# Nanobody substitutions against the DnaA C-terminal domain-containing protein

Target, the chromosomal replication initiator DnaA C-terminal domain-containing protein (possibly a single domain of it): MQHKPRPRPDANDHVIAFRVHQLRTLGHLTPTDYVRLRSLELRIPSKIMLGPSRRQDITGHRRRIMWELREQRRMSLPAIARVFSRDHKTVFYALRKIEMENAQ

Starting nanobody, numbered sequentially along the chain: QVQLVESGGGLVQAGGSLRLSCAASGSNISRYEAGWYRQAPGKQRELVAAINIFGIIGYADSVKGRFTLSRDNAKNTVYLQMNSLKPEDTAVYYCNVTYIRSYWGQGTQVTVSS

Predicted starting complex, target first:
Amino acid sequence: MQHKPRPRPDANDHVIAFRVHQLRTLGHLTPTDYVRLRSLELRIPSKIMLGPSRRQDITGHRRRIMWELREQRRMSLPAIARVFSRDHKTVFYALRKIEMENAQ
Amino acid sequence: QVQLVESGGGLVQAGGSLRLSCAASGSNISRYEAGWYRQAPGKQRELVAAINIFGIIGYADSVKGRFTLSRDNAKNTVYLQMNSLKPEDTAVYYCNVTYIRSYWGQGTQVTVSS
């Protein structure tokens, strides 16, 4: 008896990988749809990514996606905050944390 | 922080092959997302192939089956093997790596003559 992975997830994975890279700077999706696509790529449920979870792995990915919306999609901090149902100061500190990490 | 140097471009006849290399320095890129882009004169830069943090690779329809992206983590290098080249593949090819910030190489010219 052999164990085979399901083909659908692998096919979707290749399309998702290309699509995320392609759309990272183009802005063709709504910001929320972009977050859902990135969440799917990262194998994190979108409700968890958009929700209040403070698990370190989740918060790290969330901050990265906030950075992508800011830097690659040129969104304002209040607009990003609305996507994640946060106040804009929370987004500001998330982006500051990433900028400090990048400066090293 | 990360510097990228592309090489391997040149002039080749249609049907030929080239292998592009993108050597990274300044940081280990094994967990970065990476991609190859190309830009022909007067056109916008387009994504050709990409690899995500899980190592899953996707290709543009126009190059699928002809181009192969690979990564050698020991050499900190990303490759693009280009087979069955066509004149419409003529472009400057750019390597990109992305974690938090995106980094780009200066590009390498690929010219495919008919």

All structures and changes in binding described here were computed, and none was checked by experiment.

## Trial 1. Position 33

Serine in place of Glu33, in the nanobody's CDR1, increased predicted affinity. The glutamate had formed salt bridges with target Arg24, Arg38 and Arg64, but lay near the like charge of Glu41. Serine instead hydrogen-bonded to target His21, and the pose shifted. Nanobody Tyr37 moved its hydrogen bond from His21 to Thr25, Asn96 gained one to His21, and Thr98 packed against Arg24, while Tyr99 and Ile100 lost contact with Arg64. Relief of repulsion and the new pose may together have outweighed the salt bridges. This variant became the current lead.

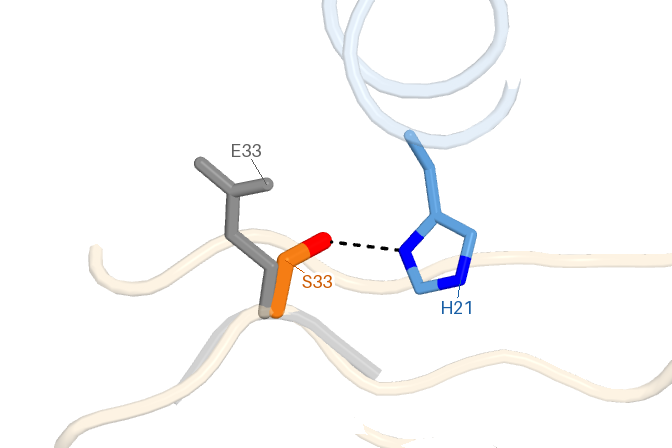
Serine in place of Glu33 near target His21, with the old binder overlaid on the new pose, the old side chain gray, the new one orange and target residues blue. Here and below, any dashes link polar atoms that lie close in one sampled model; some don't hold up in repeat predictions, and the text doesn't count them.

## Trial 2. Position 33

With aspartate in place of Ser33, the design ranked lower than the current lead. The three arginine salt bridges returned, but so did the proximity to target Glu41, and the hydrogen bond to His21 disappeared. The pose shifted again, costing nanobody Asn52, Ile56 and Thr98 their packing on target Ala17, Pro9 and Thr25, respectively. Both acids had now trailed serine, suggesting that this site suited a negative charge less than its arginines implied. Ser33 was retained.

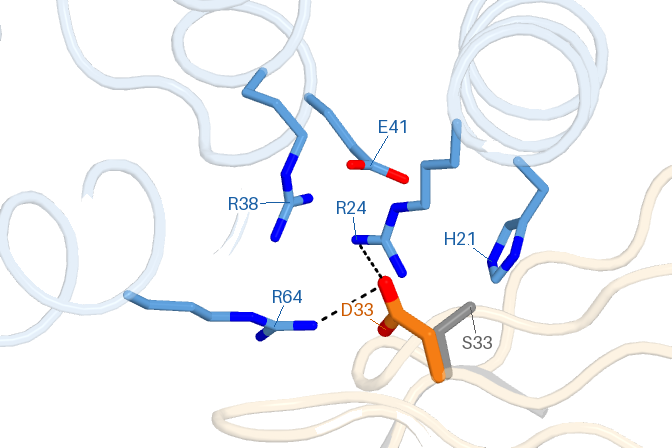
Aspartate in place of Ser33 with target His21, Arg24, Arg38, Glu41 and Arg64, the old binder overlaid on the new pose.

## Trial 3. Position 100

Lysine in place of Ile100, in CDR3, was predicted to impair binding. Isoleucine had packed against target Trp67, Glu68, Glu71 and Gln72, and its backbone had hydrogen-bonded to Gln72. Lysine only grazed Arg24, and the neighboring nanobody Tyr99 lost its hydrogen bond to Glu68. Despite its glutamates, this helical surface apparently preferred a branched nonpolar side chain to a flexible positive one. The substitution was dropped.

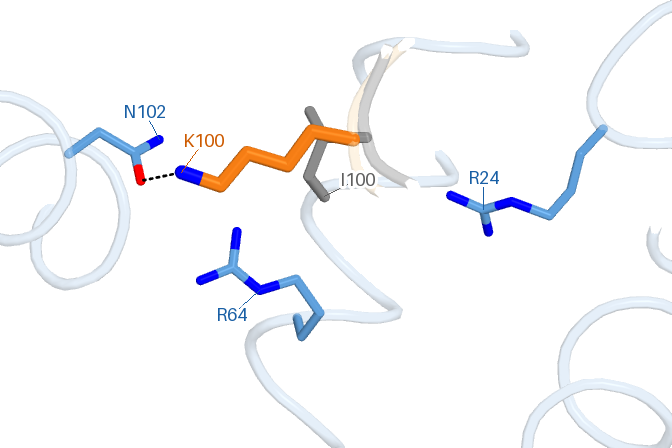
Lysine in place of Ile100 with target Arg24, Arg64 and Asn102, the old binder overlaid on the new pose.

## Trial 4. Positions 33, 52 and 58

Asparagine in place of Ser33, tyrosine in place of Asn52 and tryptophan in place of Gly58 were together strongly disfavored by the calculation. No reliable binding geometry emerged. In the current lead, Ser33 had hydrogen-bonded to target His21, while in CDR2 Asn52 had rested on Ala17 and Gly58 had skimmed His14 and Phe18. Two large rings may have crowded this helix, although the substitutions were not separated. None was kept.

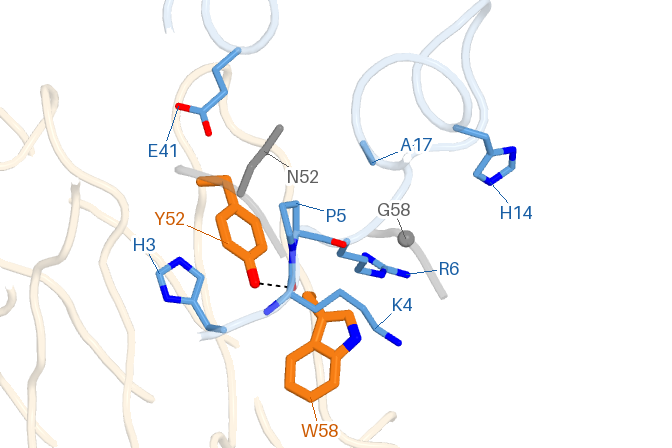
Tyrosine in place of Asn52 and tryptophan in place of Gly58, with target residues including Arg6, His14, Ala17 and Glu41.

## Trial 5. Positions 34, 99 and 101

The predicted effect was negative for leucine in place of Ala34, leucine in place of Tyr99 and aspartate in place of Arg101. Position 34 still made only slight contact with target His21. Leu99 packed on target Tyr34, Glu68 and Gln72, but lacked the tyrosine's hydrogen bonds to Glu68 and Arg24, and nanobody Ile100 lost its packing on Glu68. Asp101 gained a salt bridge with target Arg73, where the arginine had made no stable contact. That gain may not have offset the other CDR3 losses. The current lead stood.

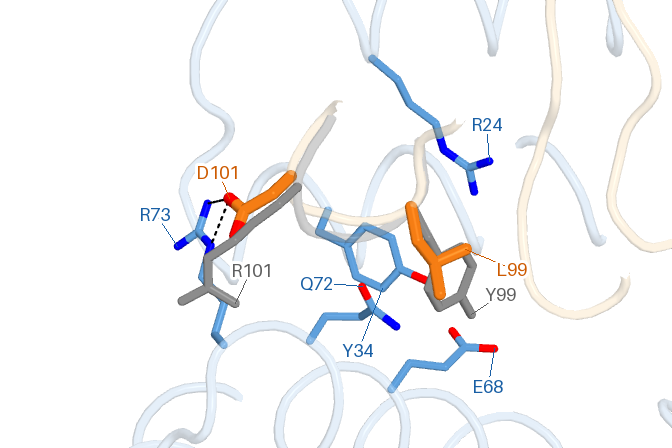
Leucine in place of Tyr99 and aspartate in place of Arg101 with target Arg24, Tyr34, Glu68, Gln72 and Arg73, the old binder overlaid on the new pose.

## Trial 6. Positions 35, 54 and 100

A variant with leucine in place of Gly35, aspartate in place of Phe54 and leucine in place of Ile100 ranked far lower. It could not be placed reliably on the target. Gly35 had lain at the edge of target His21, Phe54 had packed on Arg6 and Glu41, and Ile100 on the Trp67 helix. Crowding near His21, an acid near Glu41 or altered branching at position 100 could each have contributed. All three were discarded.

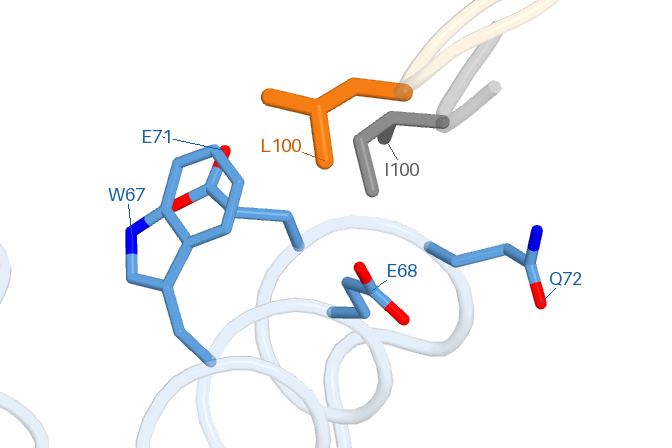
Leucine in place of Ile100 with target Trp67, Glu68, Glu71 and Gln72, the variant overlaid on the earlier pose.

## Trial 7. Position 96

Histidine in place of Asn96, at the base of CDR3, was predicted to improve binding. It preserved the hydrogen bond to target His21 and added packing on His21 and Thr25. Nanobody Tyr99 gained a backbone hydrogen bond to Gln72, while Thr98 lost contact with Thr25. The imidazole ring probably helped by offering more surface without giving up the polar interaction. His96 joined Ser33 in the current lead.

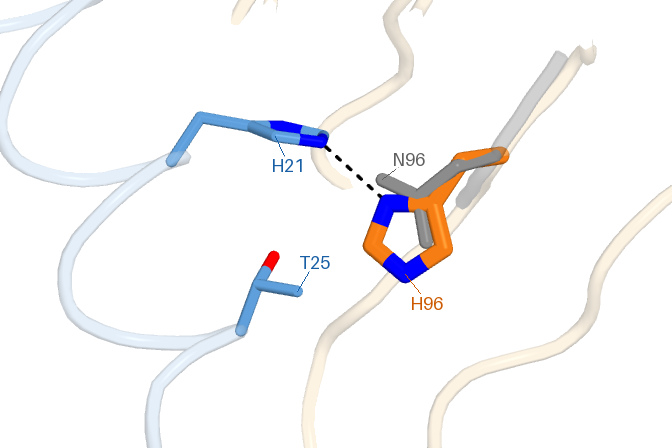
Histidine in place of Asn96 beside target His21 and Thr25.

## Trial 8. Position 98

Serine in place of Thr98 left predicted affinity essentially unchanged. Threonine had packed on target His21 and Arg24, whereas serine reached only Arg24. The backbone hydrogen bond to target Gln72 passed from nanobody Tyr99 to Ile100. The threonine methyl group thus seemed to contribute little, and the current lead kept Thr98.

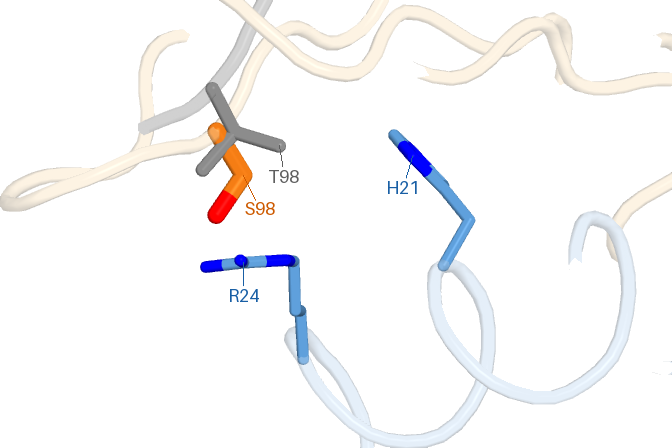
Serine in place of Thr98 beside target His21 and Arg24.

## Trial 9. Positions 35, 57 and 59

Predicted affinity decreased sharply with glutamate in place of Gly35, valine in place of Ile57 and serine in place of Tyr59. The binding mode became uncertain. Ile57 had hydrogen-bonded to target His14 through its backbone, which valine could in principle also do, and Tyr59 had only brushed Phe18. A charged side chain in the narrow space by His21 was a plausible but unisolated cause. The set was dropped.

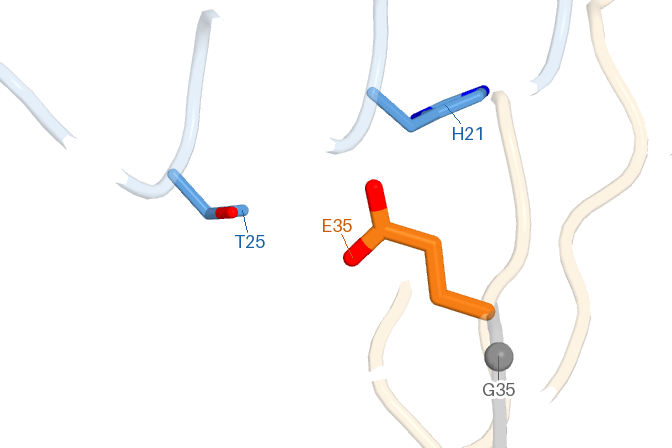
Glutamate in place of Gly35 with target His21 and Thr25.

## Trial 10. Position 58

Aspartate in place of Gly58 had a large negative predicted effect. Glycine had made only marginal contact with target His14, Ala17 and Phe18, yet this single substitution left no dependable model of the complex. The close approach of CDR2 to that helix may have left no room for a side chain, which would also fit the tryptophan in trial 4. Gly58 was retained.

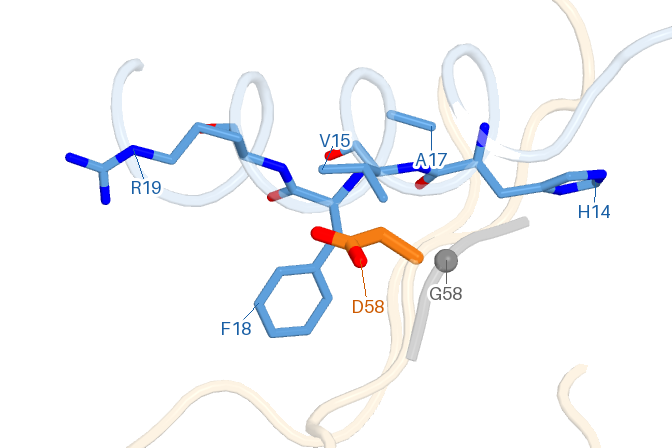
Aspartate in place of Gly58 with target His14, Val15, Ala17, Phe18 and Arg19, the variant overlaid on the earlier pose.

## Trial 11. Positions 34, 50 and 54

The calculation strongly disfavored leucine in place of Ala34, phenylalanine in place of Ala50 and leucine in place of Phe54. No convincing pose was found. Ala50 had packed directly on target His21, and Phe54 on Glu41 and Leu42. Because Leu34 had permitted a defined pose in trial 5, bulk at position 50 or loss of the ring at 54 seemed likelier causes. The current lead was unchanged.

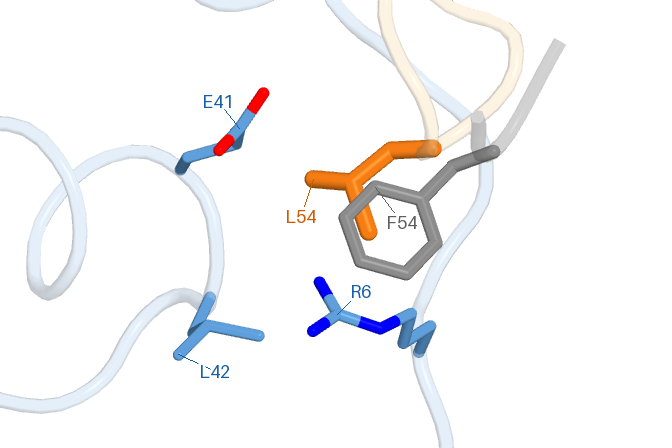
Leucine in place of Phe54 with target Arg6, Glu41 and Leu42, the variant overlaid on the earlier pose.

## Trial 12. Position 99

Glycine in place of Tyr99 greatly decreased predicted affinity. The backbone hydrogen bond to target Arg24 survived, but the packing on Trp67 and Glu68 and the hydrogen bonds to Glu68 and Gln72 did not. Nanobody Ile100 also lost contact with Glu71. The tyrosine's ring and hydroxyl appeared to anchor CDR3 to this helix, and glycine may also have loosened the loop. Tyr99 stayed.

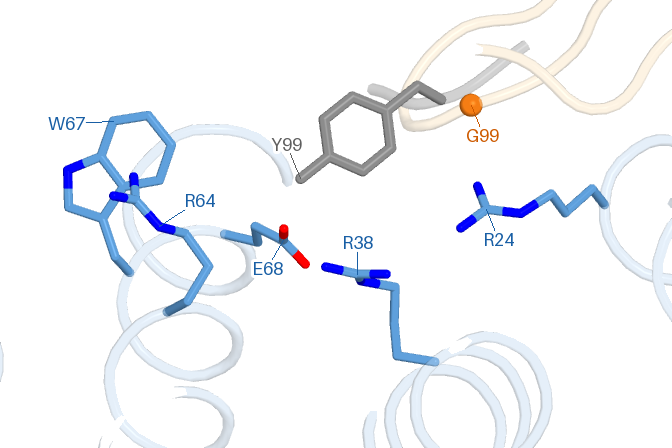
Glycine in place of Tyr99 with target Arg24, Arg38, Arg64, Trp67 and Glu68.

## Trial 13. Positions 33, 35 and 99

Threonine in place of Ser33, leucine in place of Gly35 and isoleucine in place of Tyr99 were together predicted to impair binding severely. The complex was too uncertain for contacts to be assigned. The first two positions had faced target His21, and isoleucine could not supply the tyrosine's side-chain hydrogen bond to Glu68. Every variant with a side chain at position 35 had lacked a defined pose, although each carried other substitutions. Nothing was carried forward.

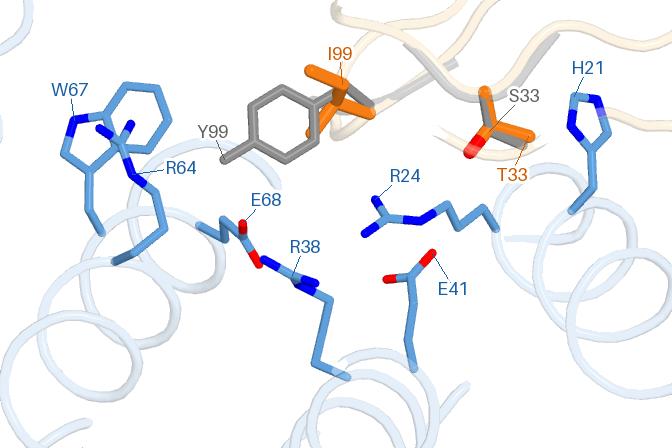
Isoleucine in place of Tyr99 and threonine in place of Ser33 with target residues including His21, Arg24, Trp67 and Glu68, the variant overlaid on the earlier pose.

## Trial 14. Positions 57, 98 and 99

With valine in place of Ile57, arginine in place of Thr98 and phenylalanine in place of Tyr99, the design ranked much lower. Its placement on the target was unresolved. Arginine introduced a positive charge where threonine had touched target Arg24, and phenylalanine lacked the hydroxyl for bonding to Glu68. Either could have mattered, as could Val57, which was shared with trial 9. The current lead was kept.

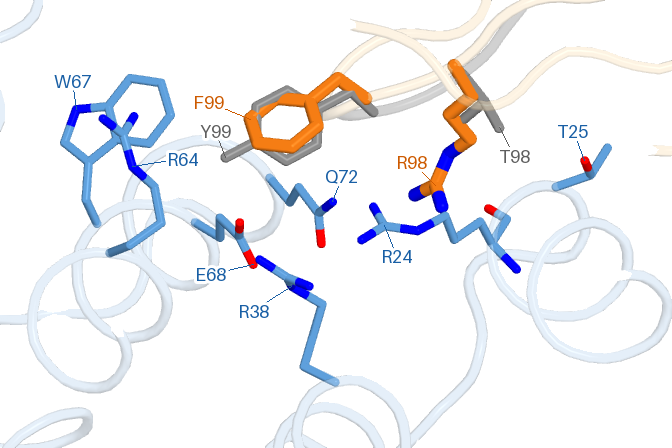
Phenylalanine in place of Tyr99 and arginine in place of Thr98 with target residues including Arg24, Trp67, Glu68 and Gln72, the variant overlaid on the earlier pose.

## Trial 15. Positions 33, 34 and 57

A large decrease in predicted affinity followed from aspartate in place of Ser33, serine in place of Ala34 and histidine in place of Ile57. No trustworthy pose resulted. Asp33 alone had been disfavored in trial 2, but less severely. The earlier contacts, a light touch of Ala34 on target His21 and a backbone bond from Ile57 to His14, did not explain the difference. The variant was set aside.

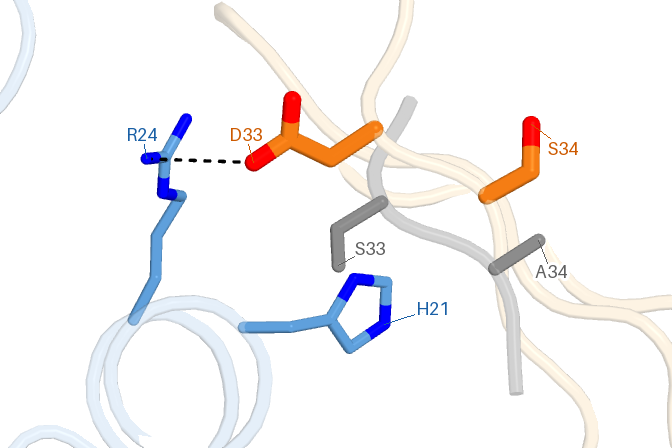
Aspartate in place of Ser33 and serine in place of Ala34 with target His21 and Arg24.

## Trial 16. Positions 33, 59 and 98

Tyrosine in place of Ser33, aspartate in place of Tyr59 and serine in place of Thr98 greatly increased predicted affinity. Tyr33 gave up the serine's bond to target His21, but packed on Arg24 and Glu41 and hydrogen-bonded to Glu41. Asp59, like the tyrosine before it, only skimmed Phe18, and Ser98 had little contact with Arg24. Nanobody Tyr37 gained a hydrogen bond to His21 and packing on Leu26, while Ile56 lost packing on Pro9 and His96 on His21.

A neutral ring with a hydroxyl plausibly suited the mixed charges around position 33, and Ser98 alone had made no difference in trial 8. However, the contributions of Tyr33 and Asp59 were not separated. All three substitutions entered the current lead.

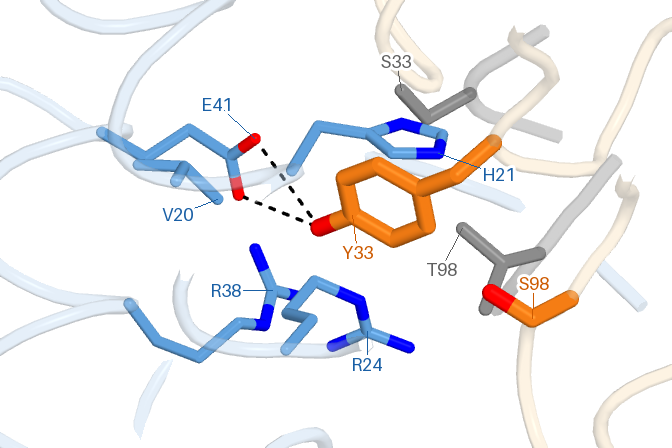
Tyrosine in place of Ser33 and serine in place of Thr98 with target Val20, His21, Arg24, Arg38 and Glu41.

## Overall best design

The best design carried Tyr33, Asp59, His96 and Ser98. It ranked far higher than the starting nanobody, and its interface was modelled with confidence.

Its sequence was: QVQLVESGGGLVQAGGSLRLSCAASGSNISRYYAGWYRQAPGKQRELVAAINIFGIIGDADSVKGRFTLSRDNAKNTVYLQMNSLKPEDTAVYYCHVSYIRSYWGQGTQVTVSS

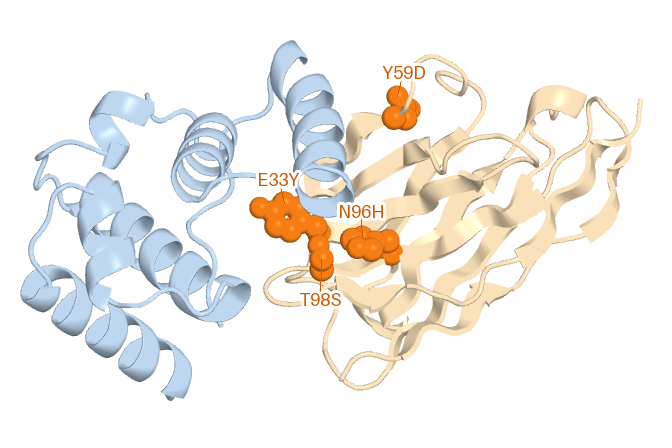
The whole final complex, with the target pale blue, the binder pale orange and side chains differing from the start shown as orange spheres.

## What the predictions favored

The predictions favored a close fit around target His21 and Thr25. Nanobody Tyr37 and His96 supplied rings that could both pack and hydrogen-bond there, supported by nonpolar Leu47 and small Ala50. Along the same helix, Asn52, Ile56, Ala60 and the Ile57 backbone covered target Asp13, His14, Ala17 and Phe18.

On the Trp67 helix, the calculations favored tyrosine at nanobody position 99 and nonpolar isoleucine at 100. Position 33 fared best with an uncharged hydroxyl-bearing residue, with tyrosine reaching target Arg24 and Glu41 in the best design. Aromatic Phe54 covered target Arg6, Pro7, Glu41 and Leu42, while Arg31 and Ile53 contacted the target's N-terminus, although none of these three was tested alone.

The clearest things to avoid were an acid at nanobody position 33 or 58, glycine at 99 and lysine at 100. Keeping glycine at 35 and 58 and a small residue at 50 also appeared prudent, though the evidence for 35 and 50 came only from combined substitutions. Overall, the predictions favored shape fit and neutral hydrogen bonds over additional salt bridges.